Biochemist: The target is an HTH gntR-type domain-containing protein, with this sequence: MSIDRTRAMWPQIATAITGRIKDGTYPPGSKIPSVVQLAAEFDVVNSTAQRAMEAVRAEGLTRSEAGMGTFVLTPEERDR

The starting nanobody, numbered sequentially along its chain, is: QVQLVESGGGLVQPGGSLRLSCAASGFTDDLLAMGWYRQAPGKQRELVARFGILGNTNYADSVKGRFTISGDNAKNTVYLQMNSLKPEDTAVYYCNAALYDESSATGTEDYWGQGTQVTVSS

The two are predicted to dock like this:
């Protein structure tokens, strides 16, 4: 995936993660990569990847579990 | 200073429709999502619909197919079209905005409107 580094990077990363959830690369209930792993993947600092992850959570697509990671919501969880 | 202004509530008969509006002002580039919550007497506040800045929408199961959330990016406004209203939809409806906040324990800070009453009664 190519990121335009002349523009804000976190929205592009959030769009990529959302796309992976919607196309099934990250299936419902699965654990998605950590902030550190995503930062390494996109070659950004951790704070940029963290902001992207918070945007995905704010879209209602994931939940964070302390000490366990970030998980794609199941259809049942999205109704809550 | 973030401000959320709701409008569009009222009294309506079962089967009727209402359109709620929420205009946000005073916020920066930190907005992540806007949405609607509702609270009926004696119940906890519950999510009705959420609209993320990336375009994803989420609905409570009890309103799917009847309510539609939409946004106007140019006006920082979110709308809730409420069709086929039932007495069970009677509640105070609150607009919410979730902003990114790096220093917050949850990563976001929530802002709330004062609420608008929706009453569905025959």
């Amino acid at each position: 995936m190519s990121i335009d580094r002349t523009r804000a990077m976190w929205p592009q990363i959030a769009t990529a993660i959302t796309g992976r959830i919607k196309d099934g690369t990250y299936p419902p209930g699965s654990k998605i990569p950590s902030v550190v792993q995503l930062a390494a993947e996109f070659d950004v600092v951790n704070s940029t990847a963290q902001r992207a992850m918070e945007a995905v959570r704010a879209e209602g697509l994931t939940r964070s579990e302390a000490g366990m990671g970030t998980f794609v919501l199941t259809p049942e969880e999205r109704d809550r | 200073q973030v401000q959320l202004v709701e409008s569009g509530g009222g009294l309506v008969q079962p089967g009727g429709s209402l359109r709620l509006s929420c205009a946000a002002s005073g916020f920066t580039d930190d907005l992540l999502a806007m949405g609607w919550y509702r609270q009926a007497p004696g119940k906890q506040r519950e999510l009705v619909a959420r609209f993320g800045i990336l375009g994803n929408t989420n609905y409570a199961d009890s309103v799917k197919g009847r309510f539609t959330i939409s946004g106007d990016n140019a006006k920082n406004t979110v709308y809730l079209q409420m069709n086929s209203l039932k007495p069970e939809d009677t509640a105070v409806y609150y607009c919410n905005a979730a902003l990114y906040d790096e220093s917050s324990a949850t990563g976001t800070e929530d802002y709330w409107g004062q609420g608008t009453q929706v009453t569905v009664s025959s």

Structural biologist: Every structure and outcome here is computed, with a prediction model's interface score judging each effect and nothing measured in a lab.

Biochemist: What does D30Q+N58K do in the first trial?

Structural biologist: It ranks better and becomes the incumbent. In CDR1, Gln30 gives up Asp30's salt bridge to target Arg51, but the binder's Asp29 forms one instead. In CDR2, Lys58 trades Asn58's hydrogen bond to the backbone of target Glu59 for bonds to those of Arg78 and Arg80. Neither swap can take the credit alone.

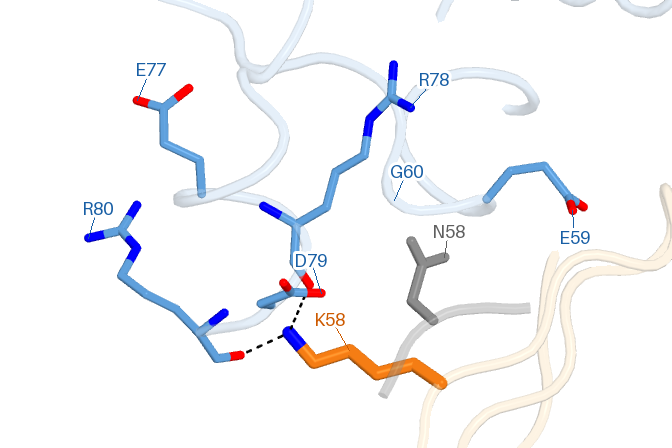
N58K near target Glu59, Arg78 and Arg80, with the old side chain gray, the new one orange and target residues blue. The close-ups each come from a single predicted structure, whose polar contacts are dashed; a bond that most other predictions lack is treated as absent in the text.

Biochemist: And N56F, in CDR2?

Structural biologist: It ranks about the same, so the incumbent stays. Phe56 keeps the backbone hydrogen bond to target Glu59 and adds packing against Thr18, Lys22 and Leu61, but loses Asn56's side-chain bond to Glu59. Gain and loss may cancel.

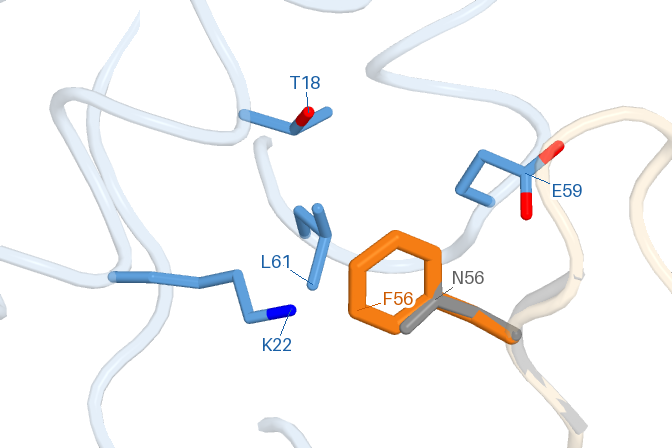
N56F among target Thr18, Lys22, Glu59 and Leu61.

Biochemist: What about D29N+L32G+G107A?

Structural biologist: That is a far poorer predicted binder, and the model cannot place it reliably. Asn29 lacks the charge that pairs with target Arg51, while Gly32 removes the side chain resting on target Trp10, Glu54, Ala55 and Ala58. Either loss could matter, as could the added methyl in CDR3.

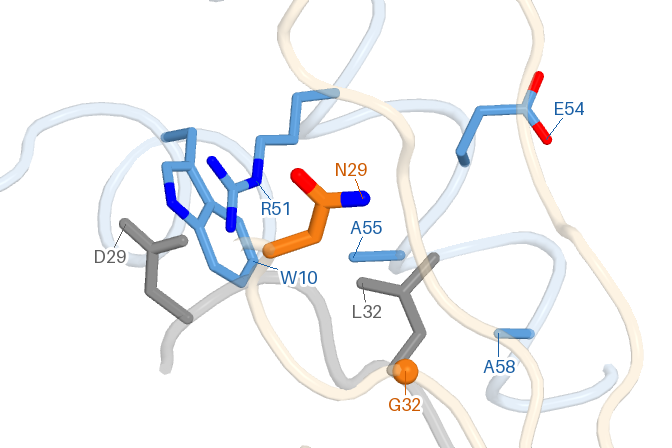
L32G and D29N, laid onto the earlier pose, near target Trp10, Arg51 and Ala55.

Biochemist: How does L32Q+I53L+E102D fare?

Structural biologist: Far worse, with no dependable pose. Gln32 brings a polar amide to a largely nonpolar patch, and Leu53 reshapes a CDR2 side chain lying against target Trp10. Those seem likelier causes than the CDR3 swap, since Glu102 only grazes target Ser47.

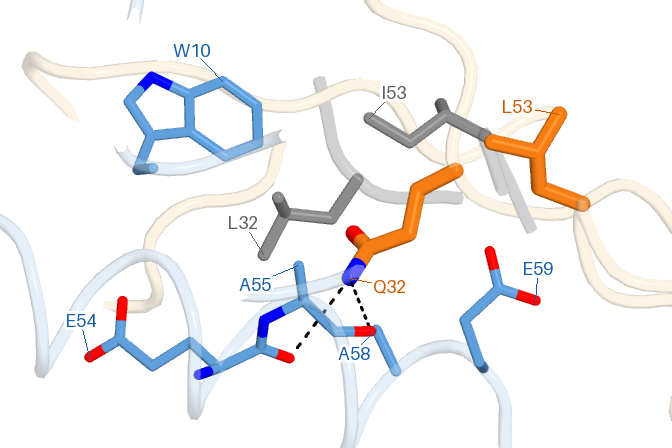
L32Q and I53L near target Trp10, Ala55 and Glu59.

Biochemist: What happens with Y100D alone?

Structural biologist: It is far inferior by the score, and its placement is uncertain. Tyr100, in CDR3, lies against target Gln50, Arg51 and Glu54. A short aspartate probably cannot replace the ring's broad surface, and Glu54 may repel it.

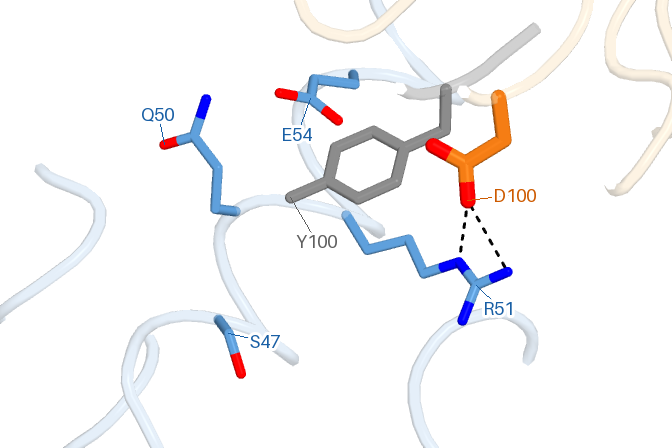
Y100D beside target Gln50, Arg51 and Glu54.

Biochemist: And K58R+Y100D+E102G?

Structural biologist: This also ranks far worse, without a trustworthy pose. Y100D does that by itself, so we cannot tell whether Arg58 could keep Lys58's bonds to the target backbone, or whether Gly102 matters.

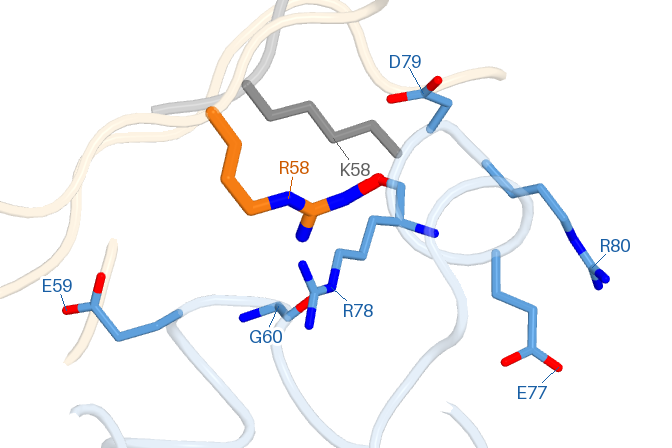
K58R near target Arg78, Asp79 and Arg80.

Biochemist: What comes of Y100R+G107R?

Structural biologist: A far poorer predicted binder, with no settled position. Both arginines could in principle pair with target Glu54, which Gly107 only brushes, but they remove Tyr100's ring and add positive charge near target Arg51.

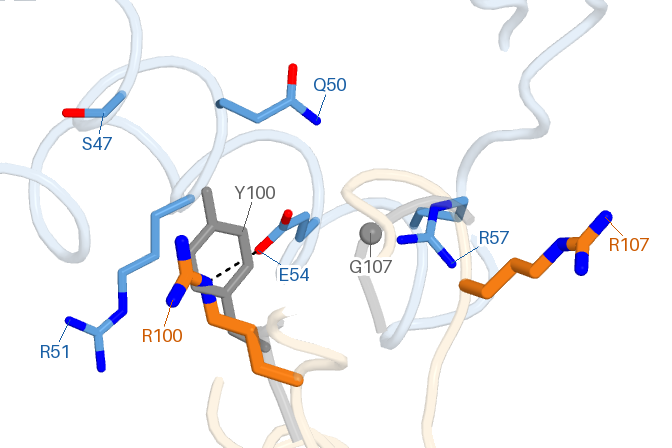
Y100R and G107R near target Arg51, Glu54 and Arg57.

Biochemist: How about L32V+Y100E+T106S?

Structural biologist: It ranks far worse and has no convincing pose. Val32 shortens one packing side chain and Glu100 replaces another with an acid, both plausible causes. The binder's Thr106 bonds to target Arg57 through its backbone, which serine could in principle do too.

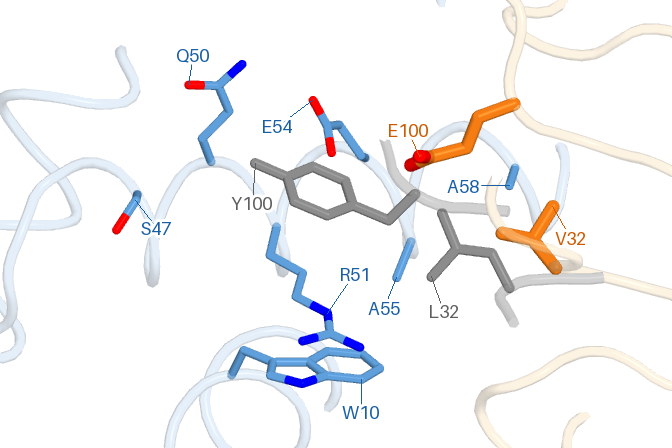
L32V and Y100E near target Trp10, Arg51, Glu54 and Ala55.

Biochemist: And Q30D+Y100L+E102D?

Structural biologist: Far inferior by the score, again with an uncertain pose. Asp30 restores the starting residue and Glu102 has little contact to lose, so suspicion falls on Leu100. Being hydrophobic may not suffice against target Arg51 and Glu54 without a flat ring.

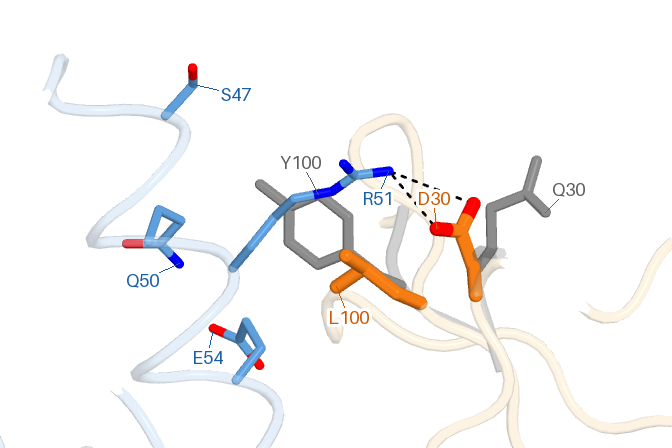
Y100L and Q30D near target Gln50, Arg51 and Glu54.

Biochemist: What does I53E do?

Structural biologist: It ranks far worse, and the model finds no reliable arrangement. Ile53 sits against target Trp10 and makes a backbone hydrogen bond to Glu59. Glutamate likely spoils that nonpolar contact while bringing one acid close to another.

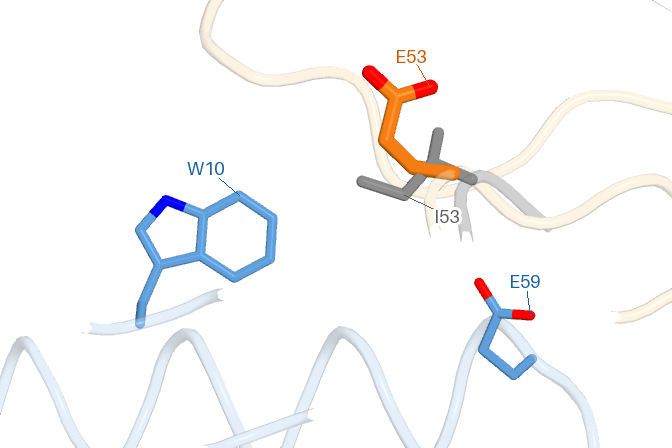
I53E beside target Trp10 and Glu59.

Biochemist: What about D29G+L54N?

Structural biologist: The pair gives a far poorer predicted binder that cannot be placed with confidence. Gly29 cannot form a salt bridge to target Arg51, and polar Asn54 replaces a CDR2 leucine nestled against target Ala14 and Glu59. The blame could lie with either.

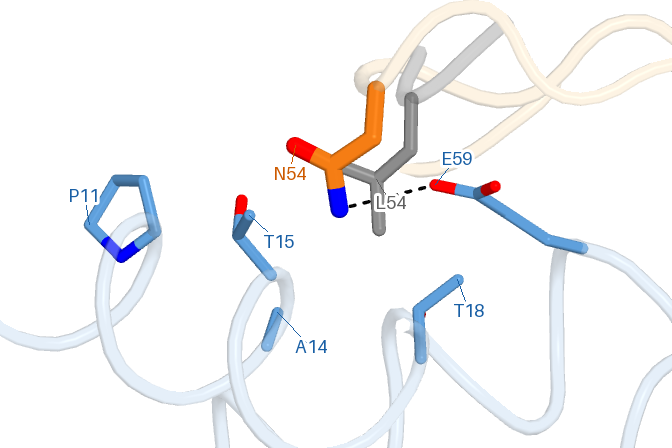
L54N near target Ala14, Thr18 and Glu59.

Biochemist: How does A33T+N56F+A98L compare?

Structural biologist: It is superior by the score, and all three swaps carry forward. Thr33 in CDR1 and Leu98 in CDR3 both press on target Ala58, which their alanines hardly reached, if at all. Phe56 again covers target Thr18, Lys22, Glu59 and Leu61. The binder's Leu54 gains contact with target Ala55 and Val56, while Leu32 loses contact with Glu54. Since N56F alone makes little difference, fuller packing around Ala58 may explain the gain, perhaps together with the ring.

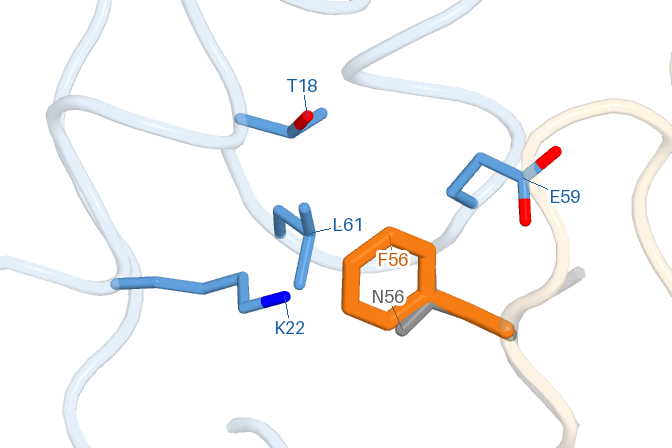
N56F against target Thr18, Lys22, Glu59 and Leu61.

Biochemist: And G107K on that incumbent?

Structural biologist: It is a better predicted binder and takes over. Gly107 has no lasting target contact, whereas Lys107 lies along target Gln50 and Glu54. That appears to outweigh losing the backbone bond from the binder's Thr106 to target Arg57. The positive charge may suit Glu54, though no salt bridge is seen.

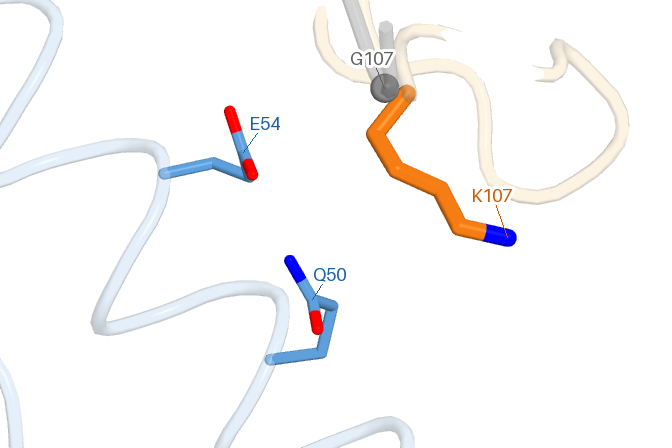
G107K beside target Gln50 and Glu54.

Biochemist: What does L32S+G52L+F56M give?

Structural biologist: A design that ranks far worse, with no credible pose. Ser32 offers little packing for target Ala55 and Ala58, Leu52 may crowd CDR2 where glycine skims target Glu59, and Met56 replaces the ring. Their effects cannot be separated.

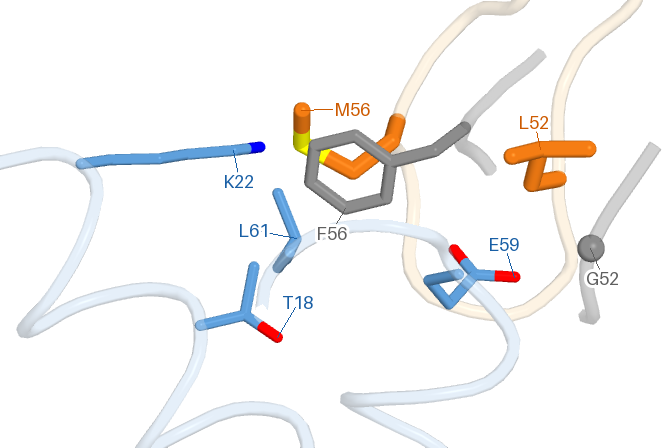
F56M and G52L near target Thr18, Lys22, Glu59 and Leu61.

Biochemist: And L32I by itself?

Structural biologist: It is far inferior by the score. Leu32 touches both target Ala55 and Ala58, but Ile32 keeps only Ala55. The two side chains are equally large and similarly hydrophobic, so leucine's shape probably matters, consistent with every other replacement here.

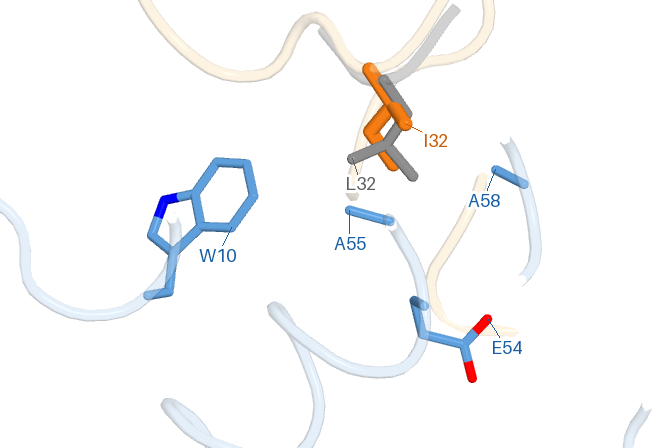
L32I near target Ala55 and Ala58.

Biochemist: What about D29Y+F56R?

Structural biologist: It ranks far worse. Tyr29 loses both the salt bridge and the backbone bond to target Arg51. Arg56 hydrogen-bonds to target Glu59 but gives up Thr18 and Lys22. New contacts from the binder's Gln30 to target Trp10, and from its Thr108 to target Glu54 and Arg57, evidently do not compensate.

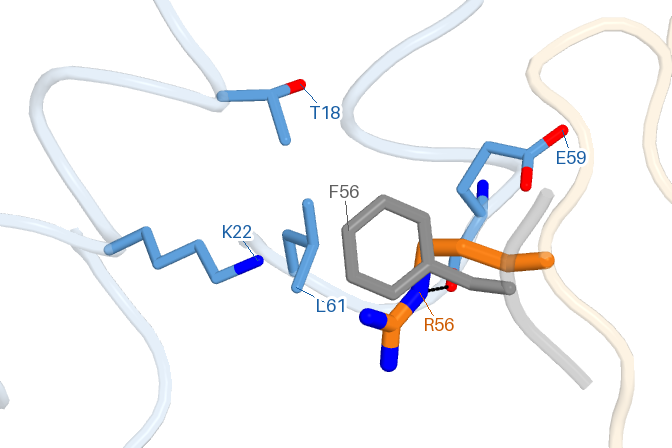
F56R among target Thr18, Lys22, Glu59 and Leu61.

Biochemist: How does R50L+K58M do?

Structural biologist: It is a far poorer predicted binder, and its pose is unresolved. Met58 lacks the amino group that bonds to the backbones of target Arg78 and Arg80. The binder's Arg50 only skirts target Ala58, Glu59 and Gly60, but losing its charge could also count.

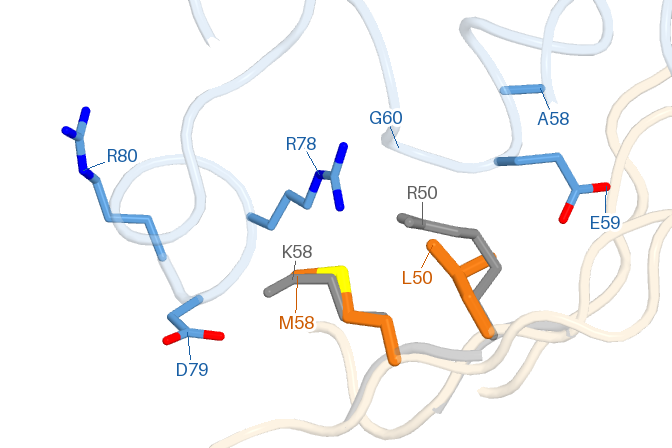
K58M and R50L, laid onto the earlier pose, near target Glu59, Arg78 and Arg80.

Biochemist: And Y100R on its own?

Structural biologist: It ranks far worse. Arg100 forms a salt bridge with target Glu54, but sits against the like-charged Arg51, and the binder's Lys107 loses its contact with Glu54. A neutral ring seems to suit this mixed-charge surface better than either charge does.

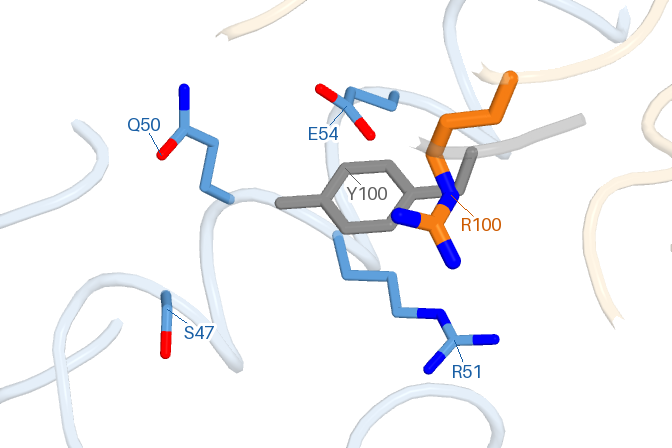
Y100R beside target Arg51 and Glu54.

Biochemist: What does D29Y+T108S do?

Structural biologist: It ranks worse, so the incumbent stays. In CDR3, Ser108 hydrogen-bonds to and rests against target Glu54, which Thr108 scarcely meets, and the binder's Gln30 gains contact with target Trp10. But Tyr29 again loses the hold on target Arg51, the likelier cause of the drop.

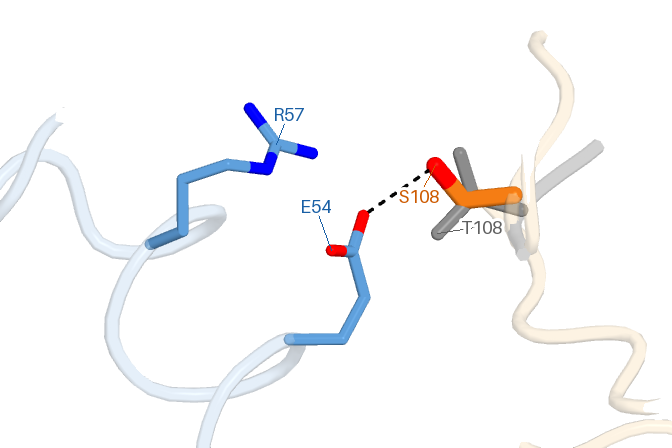
T108S near target Glu54 and Arg57.

Biochemist: Which design is best overall?

Structural biologist: The one carrying D30Q+A33T+N56F+N58K+A98L+G107K. It ranks far better than the start, though its predicted interface is only moderately confident. Its sequence is: QVQLVESGGGLVQPGGSLRLSCAASGFTDQLLTMGWYRQAPGKQRELVARFGILGFTKYADSVKGRFTISGDNAKNTVYLQMNSLKPEDTAVYYCNALLYDESSATKTEDYWGQGTQVTVSS

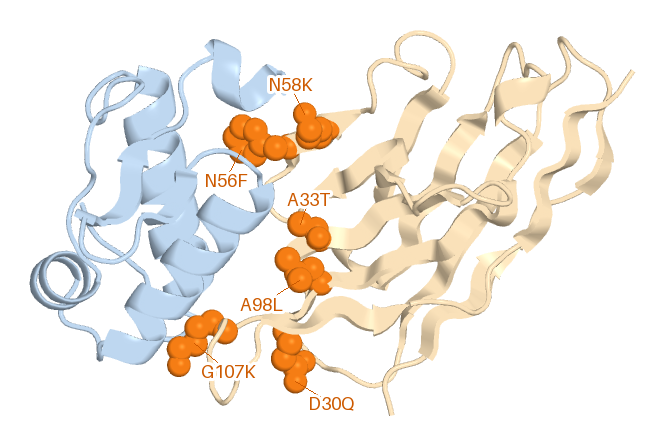
The final complex, with the target pale blue, the binder pale orange and side chains that differ from the start as orange spheres.

Biochemist: So what does this target want from a binder?

Structural biologist: The predictions favor close packing along the target helix from Gln50 to Glu59. The binder's Leu32, Thr33 and Leu98 gather around target Ala58, while its Tyr100 lays a ring across Arg51 and Glu54 and its Lys107 reaches Gln50 and Glu54. In CDR2, they favor nonpolar Ile53 and Leu54 against target Trp10 and Ala14, with backbone bonds to Glu59. Phe56 fits, though alone it shows no advantage over asparagine.

At the edges, they favor an acid at binder position 29 for target Arg51 and a lysine at 58 for the backbones of target Arg78 and Arg80, although neither is tested singly. The clearest things to avoid are a charge at binder position 100, an acid at 53 and even a subtle change of shape at 32.